The target is a dinitrogenase iron-molybdenum cofactor biosynthesis protein.

Target sequence: MKIAVSATDGNMDAMVDMRFGRCAYFVIVEVEGNEIKGYEAVRNPSTAAMRGAGIQAAQMVANKGAEVVIAGNVGPNAFDVLSGAGLKIVTGVGGVTVREAVQKYLNGELRETRTPTPPGFGRGWGRRMGKGRRW

Starting nanobody, numbered sequentially rather than by an antibody scheme: QVQLQESGGGLVQAGGSLRLSCAASGRSDALHAMAWFRQTPGKEREFVAAIIPRLELLLYADSVKGRLTISRGNAKNTVSLQMNVLKPDDTAVYYCAALFIYDGVYNLYWGQGTQVTVSS

All structures and binding effects described here are computed predictions, not experimental measurements.

The first change is Y106F, in the binder's CDR3. The tyrosine packs against target F79, D80, S83 and P116, hydrogen bonds to D80, and pairs its backbone with that of R114. In silico, the variant's affinity falls far below that of the parent sequence, the best design so far. No reliable pose emerges. Phenylalanine lacks only the hydroxyl, which suggests that this group's bond to D80 is important.

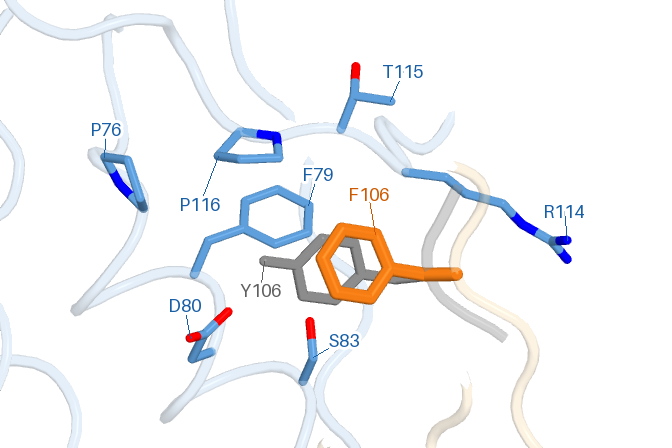
Y106F overlaid on the parent's pose near target F79, D80, S83 and P116, with the old side chain gray, the new one orange and target residues blue. Only one of the repeated predictions is pictured each time, with dashes for its possible hydrogen bonds; a bond that most other predictions lack is treated as absent in the text.

Y106K replaces the same tyrosine, whose ring lies against target F79 and P116. The binder bearing it is predicted to underperform the parent sequence by a wide margin. Its placement is uncertain. Lysine could in principle pair with target D80, but a flexible chain is probably a poor substitute for a flat ring.

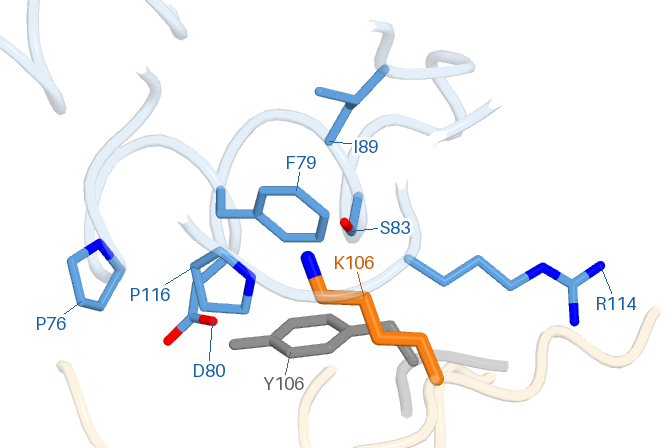
Y106K overlaid on the parent's pose near target F79, D80, R114 and P116.

V105I enlarges the neighboring CDR3 residue, which rests on target R114. Set against the parent sequence, the computed affinity comes out even, and valine stays. Isoleucine makes the same contact, so its extra carbon appears to add little.

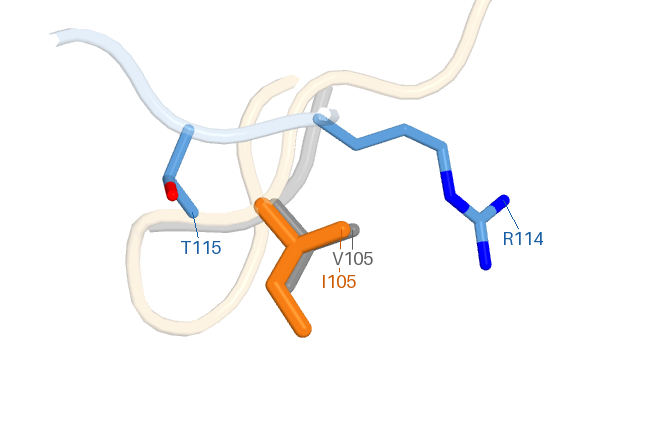
V105I beside target R114 and T115.

In CDR2, L55Q replaces a leucine that packs against target I55 and N77. The variant's modelled affinity declines sharply relative to the parent sequence. It has no dependable binding pose. A likely reason is that a polar amide is costly to bury against the hydrocarbon side chain of target I55.

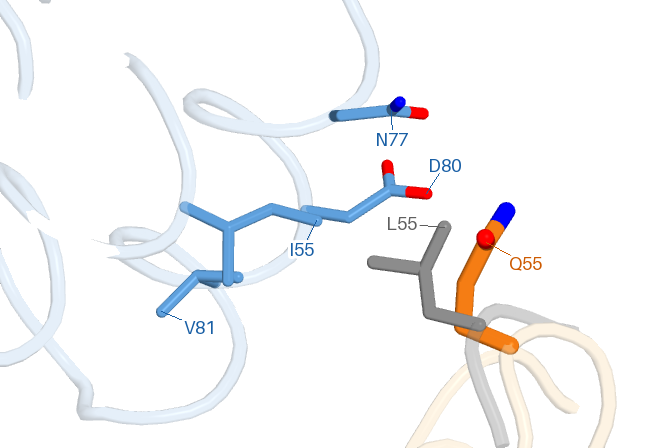
L55Q overlaid on the parent's pose near target I55, N77 and V81.

H32R changes a CDR1 histidine that touches target D80 and hydrogen bonds to it. The binder bearing H32R is predicted to outperform the parent sequence and takes its place. Yet arginine only grazes D80, and binder E44 loses its packing against target M1. These contacts do not explain the gain, though a positive charge may be attracted to the aspartate even without close contact.

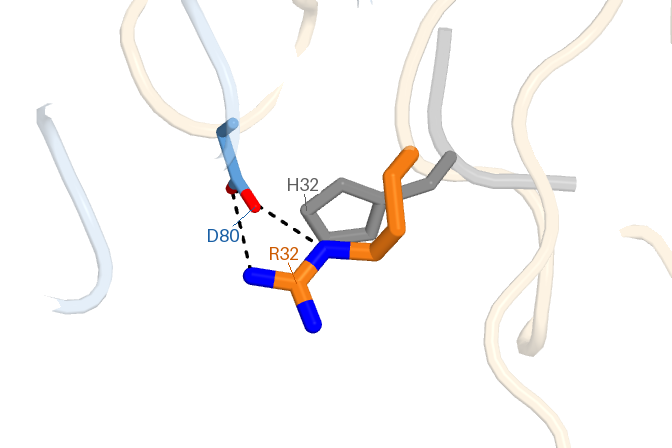
H32R beside target D80.

The next variant combines L55Y, G104S and Y106W. In the parent, binder L55 meets target I55 and N77, G104 brushes target R114 and T115, and Y106 holds its bonds to D80 and R114. The predicted affinity comes out far behind that of the parent sequence, and no pose can be trusted. Tryptophan's lack of a hydroxyl is a plausible cause, but the three effects cannot be separated.

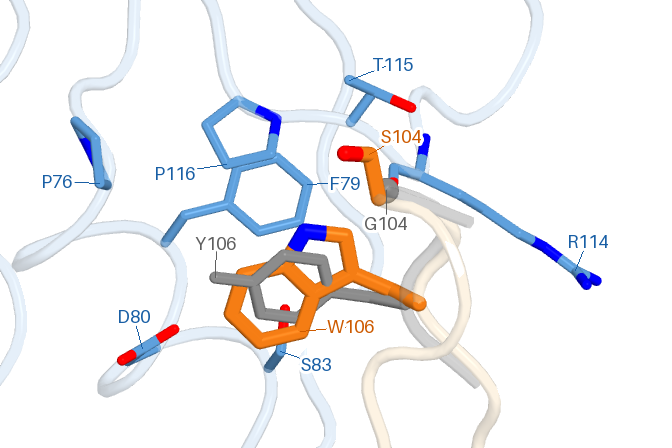
Y106W and G104S overlaid on the parent's pose near target D80, R114, T115 and P116.

L57S alters a CDR2 leucine that lies against target V81. In silico, the variant's affinity declines relative to the parent sequence. Serine makes only glancing contact with target I55 and is probably too small and polar to cover this nonpolar patch.

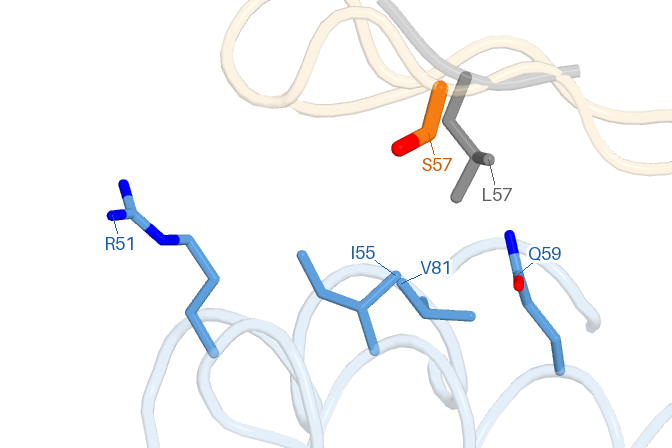
L57S near target I55, Q59 and V81.

R32S, L55P and L57W are made together, replacing binder residues that touch target D80 lightly, I55 and N77, and V81, respectively. This binder is predicted to underperform the parent sequence severely. It cannot be placed with confidence. Lost charge, a backbone constrained by proline or crowding by tryptophan could each contribute.

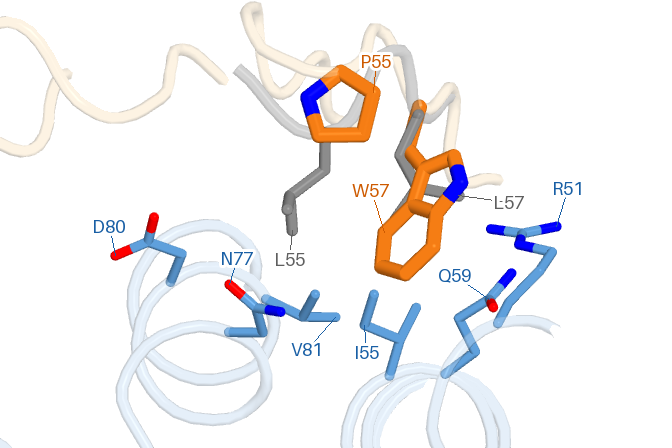
L57W and L55P overlaid on the parent's pose near target I55, N77 and V81.

A30K puts a charge in CDR1, where the alanine has no persistent contact with the target. Its computed affinity comes out even with that of the parent sequence, which is retained. Lysine finds no steady partner either, suggesting that added positive charge needs a suitable location to help.

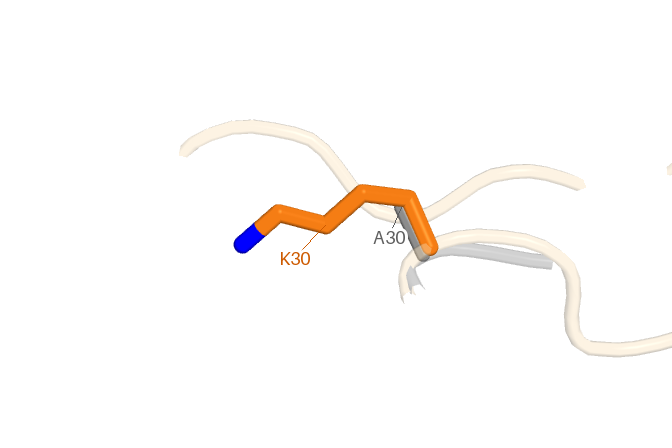
A30K, with no target residue close enough to draw.

L57Y returns to the binder leucine on target V81. The variant's modelled affinity is on par with the parent sequence, and leucine stays. Tyrosine packs against target I55 and hydrogen bonds to Q59, while binder D62 gains packing and a hydrogen bond with target N63. The new interactions may simply offset the lost V81 contact. Together with the serine result, this suggests that the position benefits from a sizeable side chain.

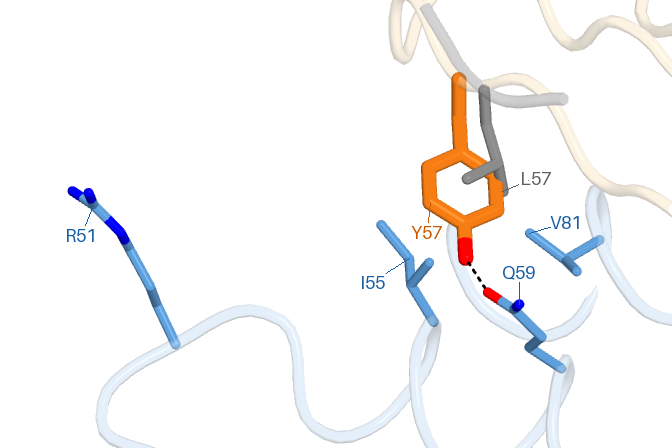
L57Y near target I55, Q59 and V81.

L99V shortens a CDR3 residue that packs against target S83. The binder bearing L99V is predicted to outperform the parent sequence and succeeds it. Valine keeps the S83 contact, and binder R32 now packs against target D80. The smaller side chain may let the loops settle more closely against this target helix.

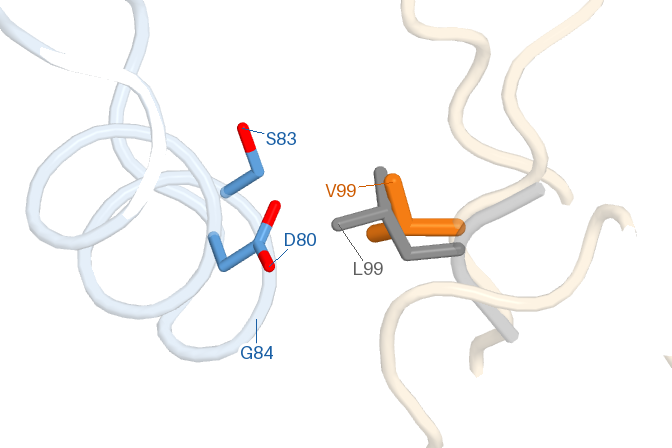
L99V near target D80, S83 and G84.

P53V, I101V and L108H follow as a group. Binder P53 in CDR2 and I101 in CDR3 have no lasting target contacts, and L108 in CDR3 only skims target S83. The computed affinity comes out even with the parent sequence, so none is kept. Histidine packs against S83, as does binder Y106, and binder I52 meets target V81, but R32 loses its packing on D80. The valines find no steady partners, and the gains and loss may cancel.

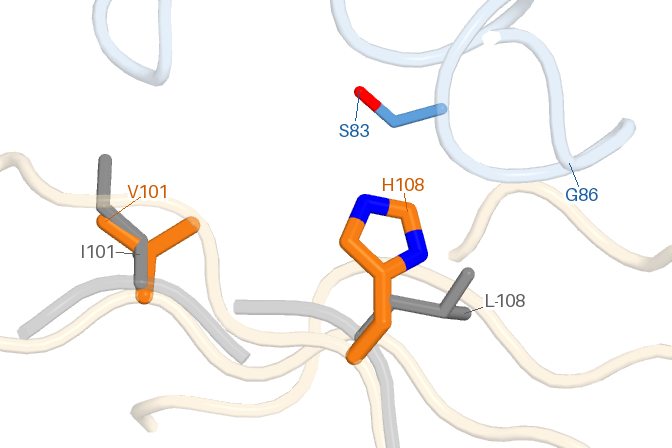
L108H and I101V, with target S83 and G86.

Another variant joins A35G and F100Y to L108H. Binder A35 in CDR1 lightly touches target G84, F100 in CDR3 has no steady contact, and L108 skims target S83. In silico, affinity improves over the parent sequence, and all three changes are carried forward. Histidine again packs against S83, while neither G35 nor Y100 holds a target contact. Because L108H also appears in the preceding neutral variant, it cannot be credited alone; the other changes may act indirectly on loop shape.

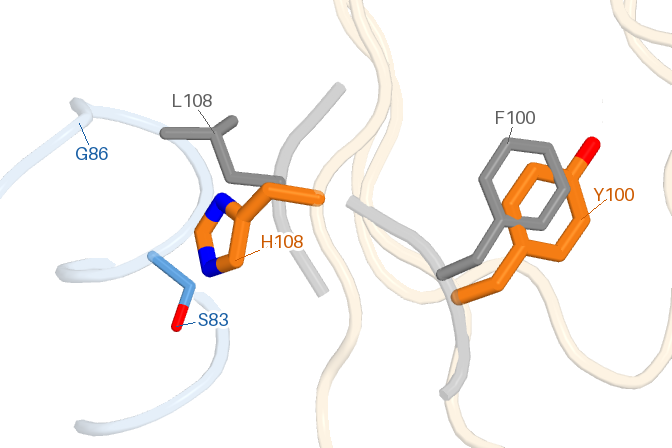
L108H and F100Y, with target S83 and G86.

Y102R replaces a CDR3 tyrosine that has no regular contact with the target. This binder is predicted to perform like the parent sequence, and the change is set aside. Arginine also stays unengaged, and binder Y106 loses its packing on target R114 at no evident cost.

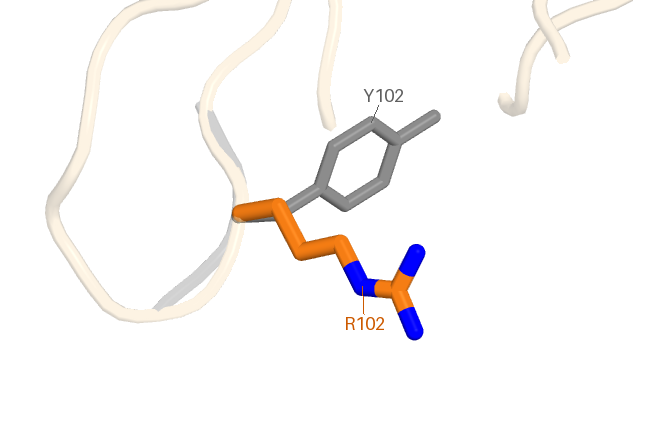
Y102R, with no target residue close enough to draw.

Y106D replaces the binder tyrosine that packs against target F79, D80, R114 and P116 and bonds to D80 and the R114 backbone. The modelled affinity comes out far behind the parent sequence. Aspartate keeps the backbone bond and hydrogen bonds to target S83, but the pose shifts: binder V99 leaves S83, while D62 packs and bonds with target N63. Losing the ring and placing a negative charge near target D80 probably outweigh the new bonds.

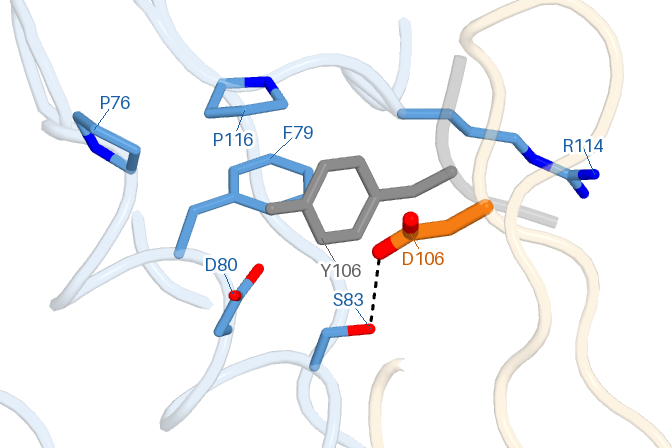
Y106D near target F79, D80, S83, R114 and P116.

P53V and I101V, at binder positions without steady contacts, are combined with L55A, which trims the leucine on target I55 and N77. The variant's predicted affinity is on par with the parent sequence, which stays. Alanine just reaches target I55, while binder I52 gains packing on target V81 and L57 on Q59. These contacts may compensate. In this setting at least, a small nonpolar residue is tolerated where glutamine earlier was not.

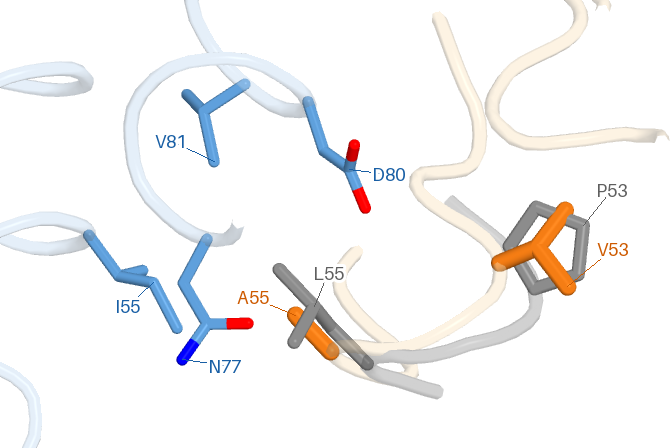
L55A and P53V, with target I55, N77 and V81.

The best design overall carries H32R, A35G, L99V, F100Y and L108H. It is predicted to bind far better than the starting nanobody, with a confidently modelled interface.

Final sequence: QVQLQESGGGLVQAGGSLRLSCAASGRSDALRAMGWFRQTPGKEREFVAAIIPRLELLLYADSVKGRLTISRGNAKNTVSLQMNVLKPDDTAVYYCAAVYIYDGVYNHYWGQGTQVTVSS

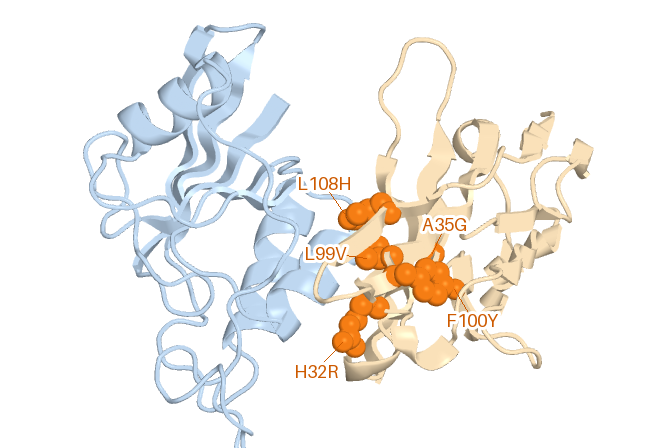
The final complex, with the target pale blue, the binder pale orange and side chains that differ from the start as orange spheres.

The predictions favor a binder organized around target D80 and its helix. Tyrosine at binder position 106 is the clearest requirement, supplying a ring for target F79 and P116 and a hydroxyl for D80. Arginine is preferred to histidine at binder position 32, also beside D80. Binder R54, never varied, forms a salt bridge with D80 and hydrogen bonds to target N77 and the P76 backbone. Binder G104 and Y106 use their backbones to bond with target T115 and R114, with valine or isoleucine at 105 resting on R114.

Around this center, the predictions favor mostly nonpolar packing. Binder L55 covers target I55, L59 meets target Q59 and V81, and the untested framework residues F37 and F47 lie against target A85. Binder position 57 accepts leucine or tyrosine. Against target S83, valine is preferred to leucine at binder position 99, and H108 adds contact as part of a favorable trio with G35 and Y100.

The changes to avoid, by these calculations, are replacing binder Y106, even with phenylalanine, and introducing polar residues such as glutamine at 55 or serine at 57. Positive charge at binder positions 30 and 102, which make no steady target contact, brings no predicted benefit.